Scientist: The surface this minibinder covers on Hsp20, a heat shock protein from Desulfofervidus auxilii, combines exposed strands, their neighboring loops and an N-terminal helix.

The target sequence is: MPIEIEKEIEKIHKQIKYLMDTFSQQMMSIPTFFEQRWIPNMDVVETEHELIVIIDAAGLNKKEFNITLEGDILSIFGFRKERFQATNRKYHQVEIHYGPFERKYRLPVSVRTDAISATYKNGFLEIKLPKKKVTISKIIETKE

The starting binder, 72 residues long, is: QGPDARRLAEFIELYRAGATERTVREAEAWFRRVNARAKVKVAPVRFEDDNSPEFRLEQILRAGKLLLALNQ

Predicted structure:
């Protein structure tokens, strides 16, 4: 394995470790207002054939978020970096959250883990998870 | 693990040499096999504004690196 490849893999490993360490510290010991985690808004829609997860996550870089599935828990996590990197600036209003983010969601149905697709467009992340069985979750209609 | 990490490194070299549709297909097949065996699955992301073989391969490799790191 060429030395450049080993360095690149180690760089990525360090980036992953940094995200995991930062995330652990924020969850375990740091006050919430000081460690404002960005929690993107999320919709989950079930159709006959699939679950569709839609996340409102504007401004993400192509390399700054990840999607994982462990058992029935879907996780979306990453880091949103502030775009302005100028010295000598004055903020008059600051409401946009930056920094690490995570959404975890326990899937309500069994899905095919080998067919997950994810697309990012116009600040929205759309995740499609085909169901293992074509079933609609039980709907209880109450008459009166 | 060792064999999966070696295969990933080979795809990284092919990416640097110029991605082709064949390389993308082979990397997708490799990724699917490794992902299927993993406890923690990873979903590669498509970006609708870039569907080149180079970008698709880059996303597969990024997902593969994460997959190996999370399942070590």
């Amino acid at each position: 394995m060429p030395i450049e490849i080993e360095k690149e893999i180690e760089k990525i490993h360090k980036q992953i470790k940094y995200l995991m360490d930062t995330f652990s510290q924020q969850m375990m010991s740091i006050p919430t207002f000081f460690e404002q985690r960005w929690i993107p808004n999320m919709d989950v829609v079930e159709t006959e054939h699939e679950l569709i997860v839609i996340i409102d996550a504007a401004g993400l870089n192509k390399k700054e978020f990840n999607i994982t599935l462990e058992g029935d828990i879907l996780s979306i996590f990453g880091f949103r970096k502030e775009r302005f990197q100028a010295t000598n600036r004055k903020y008059h209003q600051v409401e946009i959250h930056y920094g690490p983010f995570e959404r975890k969601y326990r899937l309500p149905v069994s899905v095919r883990t080998d067919a997950i697709s994810a697309t990012y467009k116009n600040g929205f992340l759309e995740i499609k998870l085909p169901k293992k069985k074509v079933t609609i979750s039980k709907i209880i209609e109450t008459k009166e | 693990q060792g064999p999966d990490a070696r295969r990933l490194a080979e795809f990284i070299e092919l990416y640097r040499a110029g991605a082709t549709e064949r390389t993308v297909r082979e990397a997708e097949a490799w990724f699917r096999r490794v992902n299927a065996r993993a406890k923690v699955k990873v979903a590669p992301v498509r970006f609708e504004d870039d569907n080149s073989p180079e970008f698709r391969l880059e996303q597969i490799l990024r997902a593969g690196k994460l997959l190996l790191a999370l399942n070590q």

How do they fit together?

Colleague: The structures and all effects on binding are a model's predictions, presumably reasonable but not measured. The binder's Lys41 and Ala43 pair backbone to backbone with target Leu69 and Ile67. The following loop runs past target Ala118, Tyr120 and Lys62, while the binder's first and third helices reach the target's helix.

Scientist: What does Glu13Arg do in the binder's first helix?

Colleague: It ranks about the same as the start, which remains the incumbent. Glutamate grazes target Pro2, whereas arginine rests against target Glu8. Binder Lys65 loses its salt bridge to that same glutamate, so gain and loss may cancel.

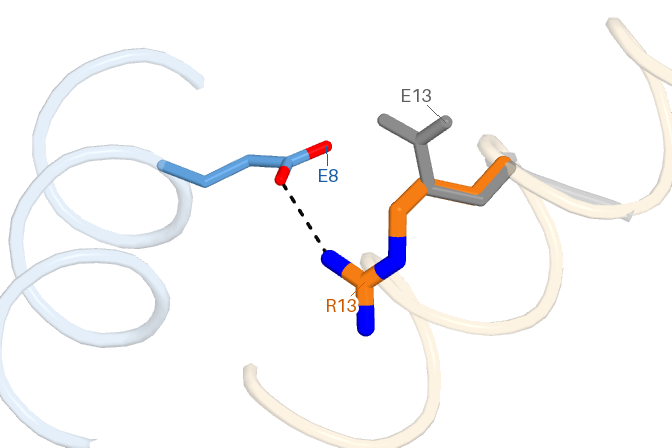
Glu13Arg near target Glu8, with the old binder laid onto the new pose, the old side chain gray, the new one orange and the target blue. Throughout, dashed lines are the polar contacts of just the one model drawn; the text goes by what most predictions agree on, which may be fewer bonds.

Scientist: And Lys39Tyr + Asp50Thr, both in loops?

Colleague: That design ranks far worse. Beforehand, binder Lys39 forms a salt bridge with target Glu70, and binder Asp50 lightly touches target Lys62. Afterward, the binder cannot be placed reliably. Removing two complementary charges may be responsible, but neither substitution can be singled out.

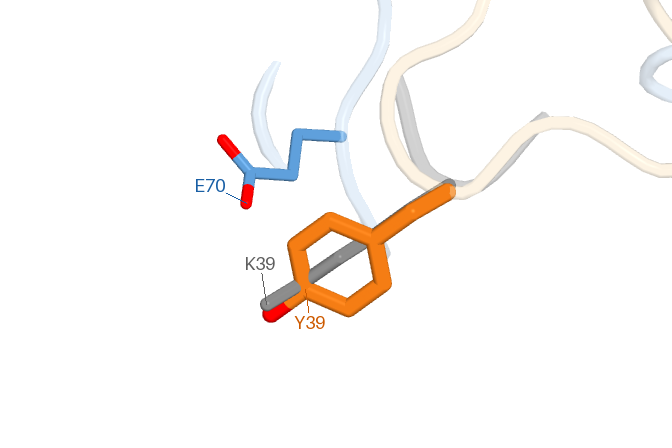
Lys39Tyr near target Glu70, with the variant laid onto the earlier pose.

Scientist: What about Gln1Ser + Arg46Leu?

Colleague: The pair is computed to be favorable and becomes the incumbent. Binder position 1 has no lasting target contact either way. Loop position 46 keeps its backbone hydrogen bonds to target Ala118 and Tyr120, and binder Glu48 adds one to target Tyr120. The loop may sit better, though the credit belongs to the pair.

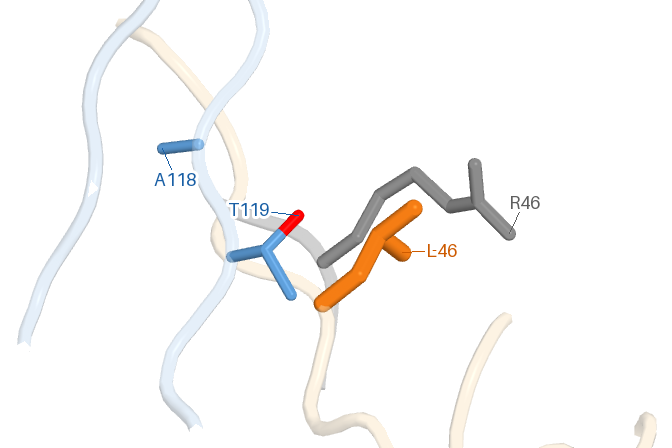
Arg46Leu beside target Ala118 and Thr119.

Scientist: How does Lys41Thr + Leu46Phe compare?

Colleague: It ranks level with the incumbent and is not kept. On the binder's strand, threonine retains the pairing with target Leu69 and adds a hydrogen bond to its backbone, but gives up lysine's contact with target Thr113. Phenylalanine keeps the backbone bond to target Ala118 and loses the one to target Tyr120.

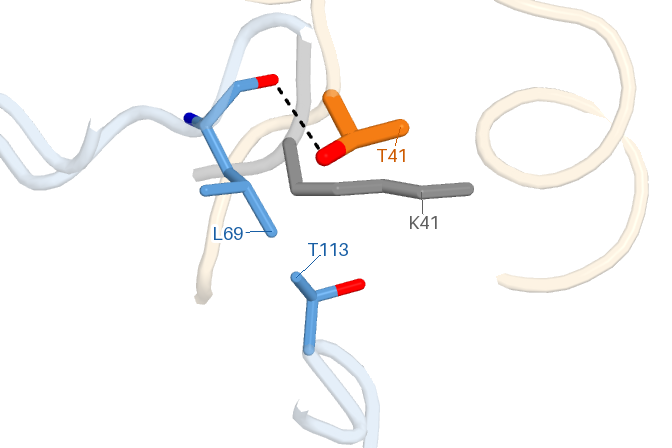
Lys41Thr with target Leu69 and Thr113.

Scientist: What happens with Ala9Gly?

Colleague: It is computed to be neutral, so alanine stays. Its methyl group in the first helix touches target Ile5, while glycine makes no steady contact. That small nonpolar patch seems dispensable.

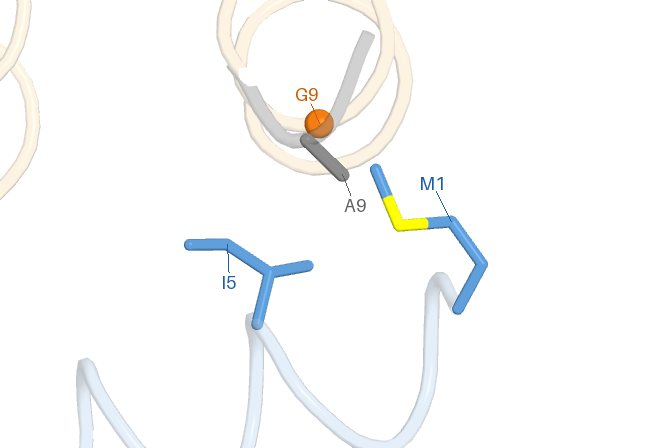
Ala9Gly near target Met1 and Ile5.

Scientist: And Val42Ile + Phe55Tyr?

Colleague: Together they are computed to be strongly unfavorable. The binder's strand valine only skims target Ile67 and Thr68, and the larger isoleucine presses against the latter. In the third helix, phenylalanine lies against target Lys62, a contact tyrosine does not maintain. Crowding at the strand or the added hydroxyl could be to blame.

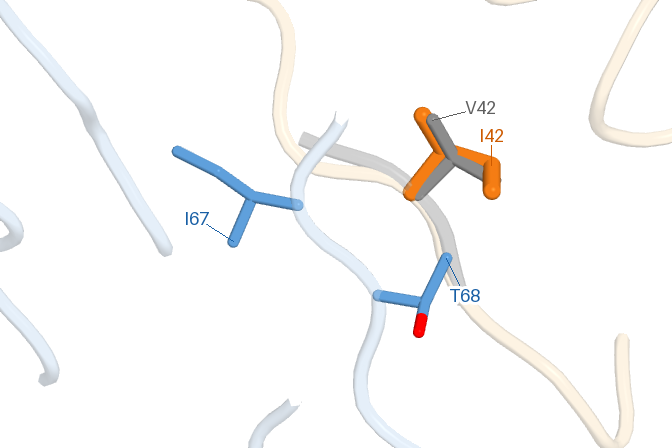
Val42Ile opposite target Ile67 and Thr68.

Scientist: What does Pro44Ile do, just past the binder's strand?

Colleague: It ranks better and is carried forward. Both residues merely brush target Ala118. Binder Glu48 gains contact with target Thr119, while binder Val45 loses target Ala118 and Thr119, so the contacts offer no clear explanation. Removing proline's ring may let the backbone settle more comfortably.

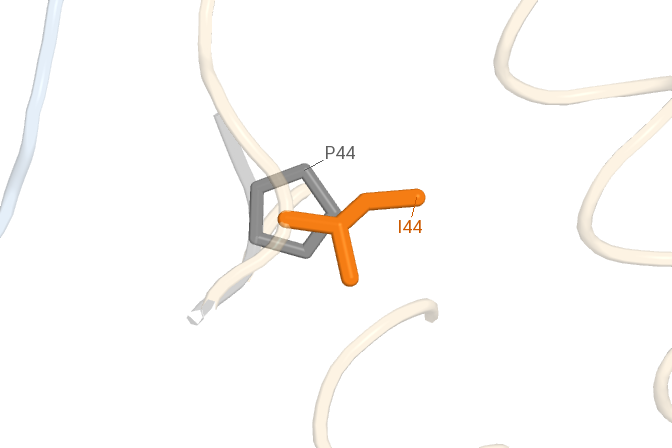
Pro44Ile in the binder, with no target residue close enough to draw.

Scientist: And Asp50Gly, farther along that loop?

Colleague: This ranks worse. In the incumbent, the aspartate forms a salt bridge with target Lys62; glycine has no stable partner. Binder Val45 also loses target Ile67, and binder Glu48 loses target Thr119, although binder Phe47 gains target Asn61. Both the missing charge and a looser loop could contribute.

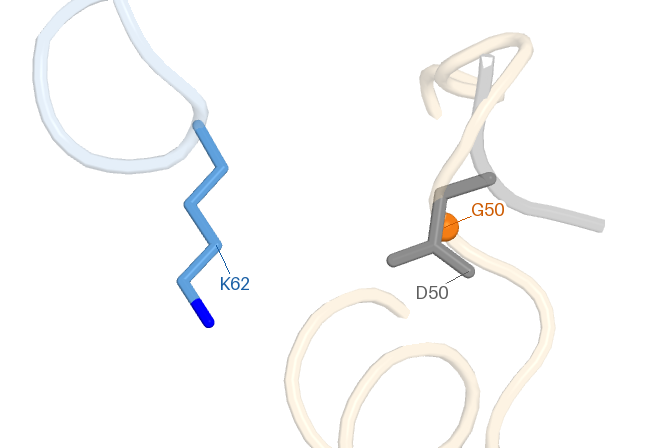
Asp50Gly near target Lys62.

Scientist: How does Lys39Arg fare?

Colleague: The ranking hardly moves, and lysine stays. Either positive side chain forms the salt bridge with target Glu70, which suggests they are interchangeable here.

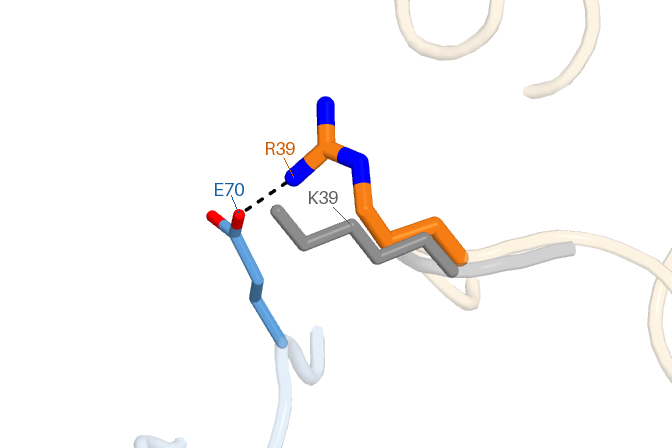
Lys39Arg beside target Glu70.

Scientist: What about Ala43Ile, on the binder's strand?

Colleague: It is computed to be favorable, giving a new incumbent. The backbone bond and packing with target Ile67 persist, and the larger side chain also reaches target Ile116. Binder Val45 regains target Ala118 and Thr119, and binder Ala9 meets target Met1. Isoleucine probably fills hydrophobic space that alanine leaves open.

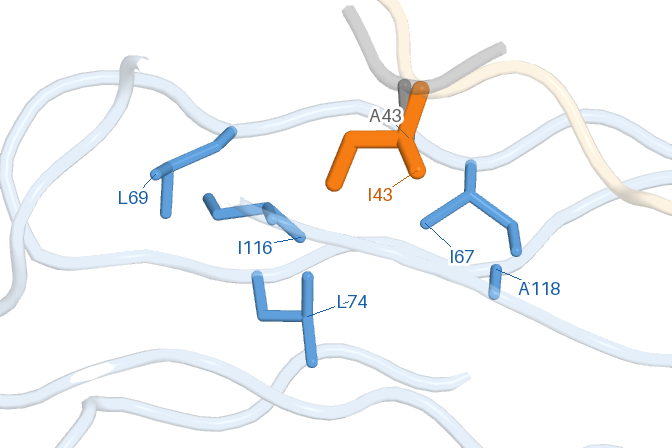
Ala43Ile among target Ile67, Leu69, Leu74, Ile116 and Ala118.

Scientist: And Val40Thr + Lys65Ile?

Colleague: That design ranks about the same and is set aside. Threonine keeps valine's loop contact with target Glu70 and adds a hydrogen bond. In the third helix, lysine's contacts with target Ile5, Glu8 and Ile12, including a salt bridge, give way to glancing ones with target Gln15, Ile16 and Leu19. The pose shifts, and binder Leu8 and Ala9 lose their contacts with the target's N-terminal end.

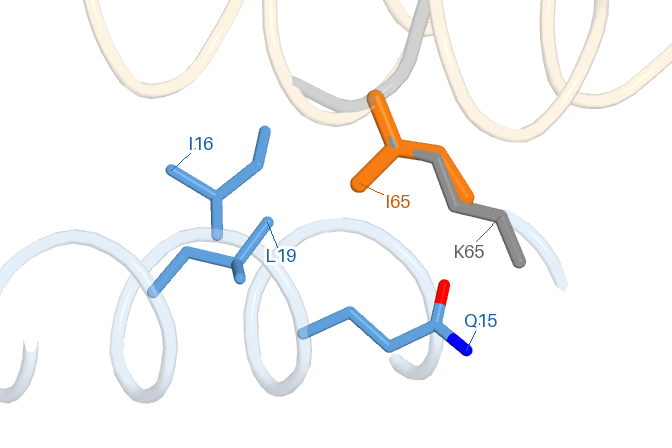
Lys65Ile near target Gln15, Ile16 and Leu19, with the old binder laid onto the new pose.

Scientist: What does Leu66Asp do in that helix?

Colleague: It is computed to be neutral, and leucine stays. Leucine lies against target Ile16 and Asn66, whereas aspartate scarcely reaches the latter. Binder Leu8 and Ala9 again lose contacts, but binder Glu48 gains a backbone bond to target Tyr120, which may compensate.

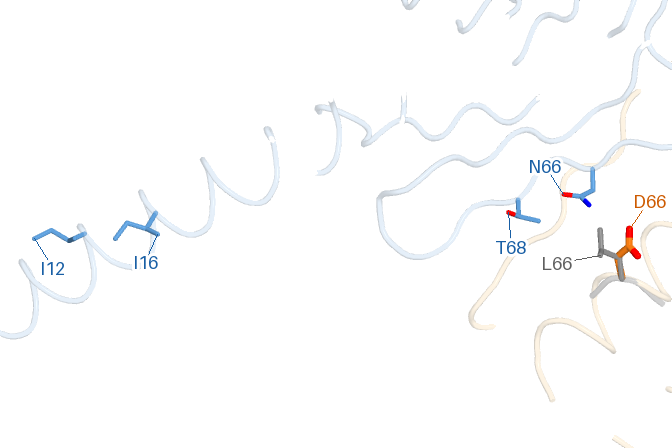
Leu66Asp with target Ile12, Ile16, Asn66 and Thr68.

Scientist: How about Val42Arg?

Colleague: It ranks far worse. Unlike the lightly engaged valine, arginine packs against target Asn66 and hydrogen bonds to it. The changes elsewhere match those of the neutral Leu66Asp, so contacts do not explain the drop. Together with the design containing Val42Ile, this suggests that the strand position tolerates extra bulk poorly.

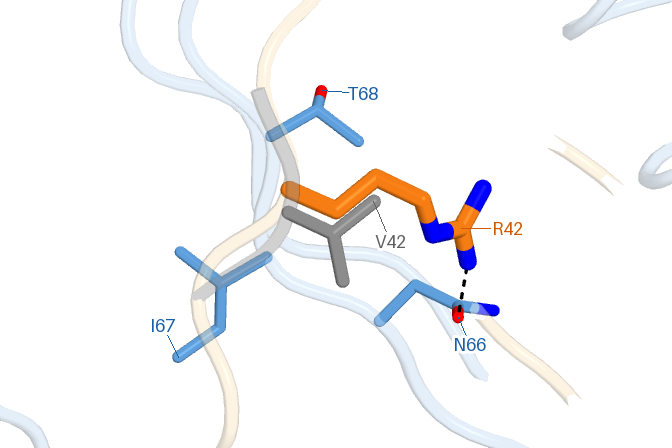
Val42Arg opposite target Asn66, Ile67 and Thr68.

Scientist: And Phe55Ser?

Colleague: It ranks alongside the incumbent, which stands. Serine replaces the ring's packing against target Lys62 with a hydrogen bond, while binder Asp49 loses its salt bridge to that lysine. An aromatic ring appears optional here.

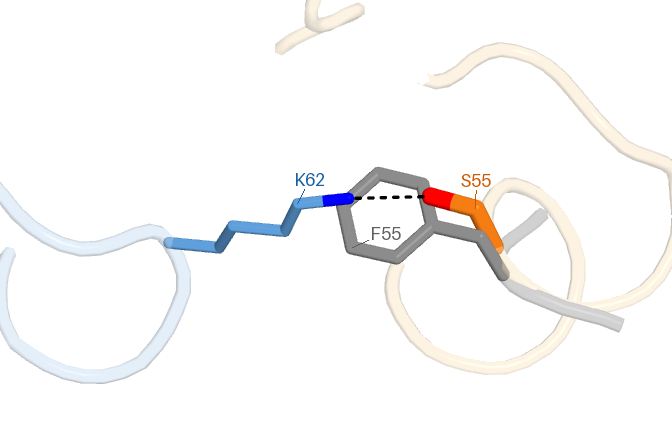
Phe55Ser beside target Lys62.

Scientist: What comes of Arg62Glu, in the binder's third helix?

Colleague: The charge reversal is computed to be neutral and is not retained. Arginine lies along target Lys63 and hydrogen bonds to its backbone; glutamate makes no persistent contact. Those interactions apparently add little.

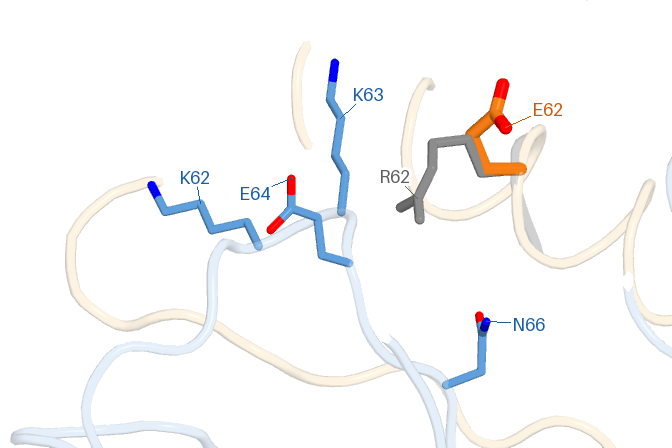
Arg62Glu near target Lys62, Lys63, Glu64 and Asn66.

Scientist: And Leu8Ala, in the first helix?

Colleague: That is computed to be unfavorable. Leucine touches target Ile5, alanine does not, and binder Ala9 and Glu13 lose their contacts too. Other designs lose the leucine's contact without penalty, so its bulk may also support the binder's own fold.

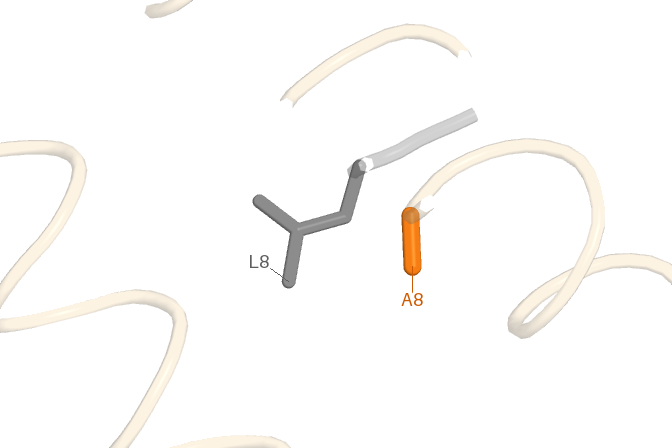
Leu8Ala, with the old binder laid onto the new pose and no target residue close enough to draw.

Scientist: What about Glu13Lys + Ala69Met?

Colleague: They leave the ranking about unchanged and are not adopted. Lysine drops glutamate's contact with target Met1. In the third helix, alanine nestles against target Ile9, Ile12 and His13, while methionine touches only the histidine. Binder Leu8 and Ala9 lose contacts, perhaps offset by binder Tyr15 meeting target Ile5 and binder Arg16 forming a salt bridge with target Glu6.

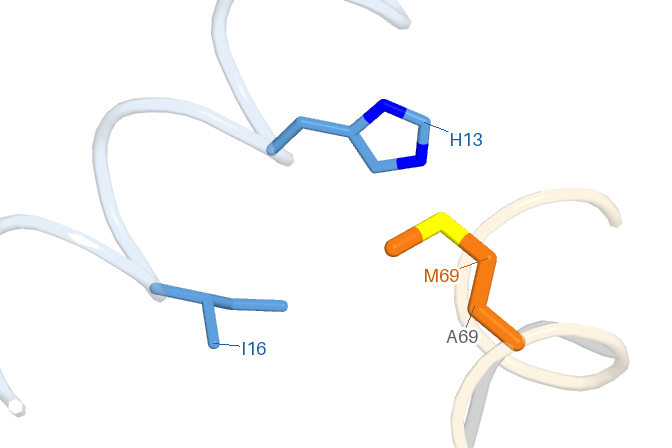
Ala69Met near target His13 and Ile16, with the old binder laid onto the new pose.

Scientist: How does Asp49Glu + Arg62Ala rank?

Colleague: About the same, so the incumbent holds. Binder positions 49 and 50 both lose their salt bridges to target Lys62, alanine gives up arginine's hold on target Lys63, and binder Gln72 gains target His13. The cost of Asp50Gly may therefore involve more than its salt bridge.

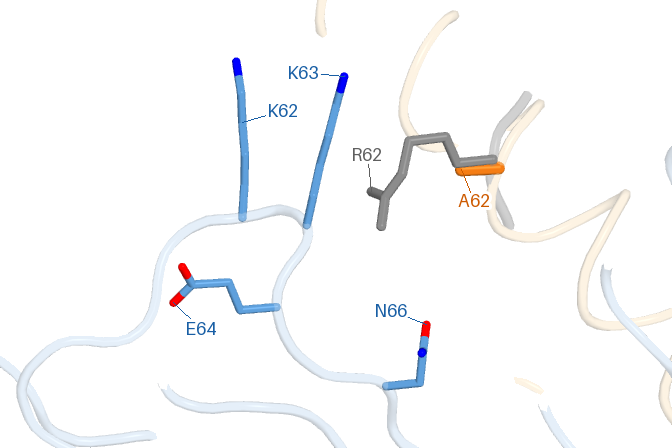
Arg62Ala near target Lys62, Lys63, Glu64 and Asn66.

Scientist: And Glu13Asp + Asp50Met?

Colleague: This design is computed to be strongly unfavorable. The original residues contact target Met1 and Lys62, respectively, but the variant has no dependable pose to compare. Every design replacing binder Asp50 ranks worse, which casts suspicion on the methionine without clearing Glu13Asp.

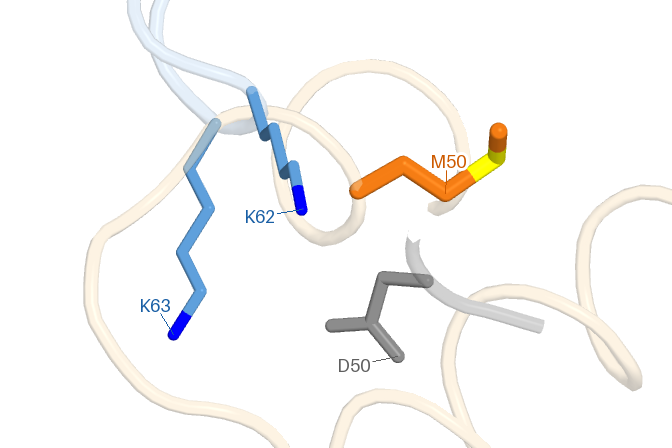
Asp50Met near target Lys62 and Lys63, with the variant laid onto the earlier pose.

Scientist: Which design is best overall?

Colleague: The one carrying Gln1Ser + Ala43Ile + Pro44Ile + Arg46Leu. It ranks far better than the start, and its interface is predicted with confidence.

Its sequence is: SGPDARRLAEFIELYRAGATERTVREAEAWFRRVNARAKVKVIIVLFEDDNSPEFRLEQILRAGKLLLALNQ

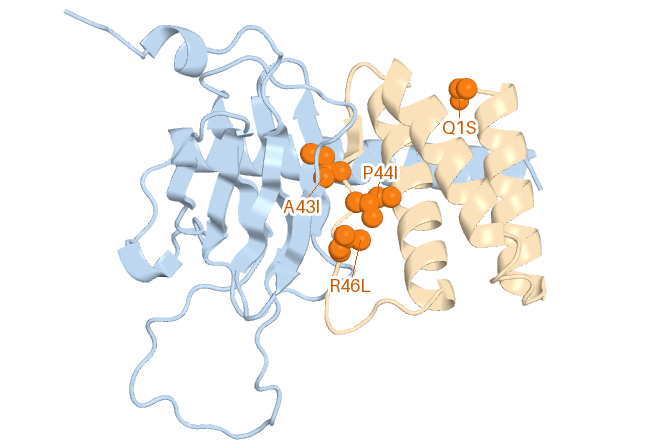
The final complex, with the target pale blue, the binder pale orange and side chains that differ from the start as orange spheres.

Scientist: So what does this target want from a binder?

Colleague: The predictions favor an extended segment whose backbone pairs with the target's strands at binder positions 41, 43 and 46. Hydrophobic side chains accompany it: binder Ile43 against target Ile67 and Ile116, and binder Val45 and Phe47 against target Phe65 and Tyr120, though those two binder positions are never varied. Isoleucine is preferred to proline at binder position 44, and leucine at 46 is favored jointly with serine at 1.

Around that core, the predictions favor keeping the binder's compact Val42, hydrophobic Leu8 and acidic Asp50, while either lysine or arginine suits position 39, opposite target Glu70. Binder positions 9, 62 and 66 appear more forgiving. They argue against enlarging position 42, trimming position 8 or replacing Asp50, and against assuming that an added contact makes a better design.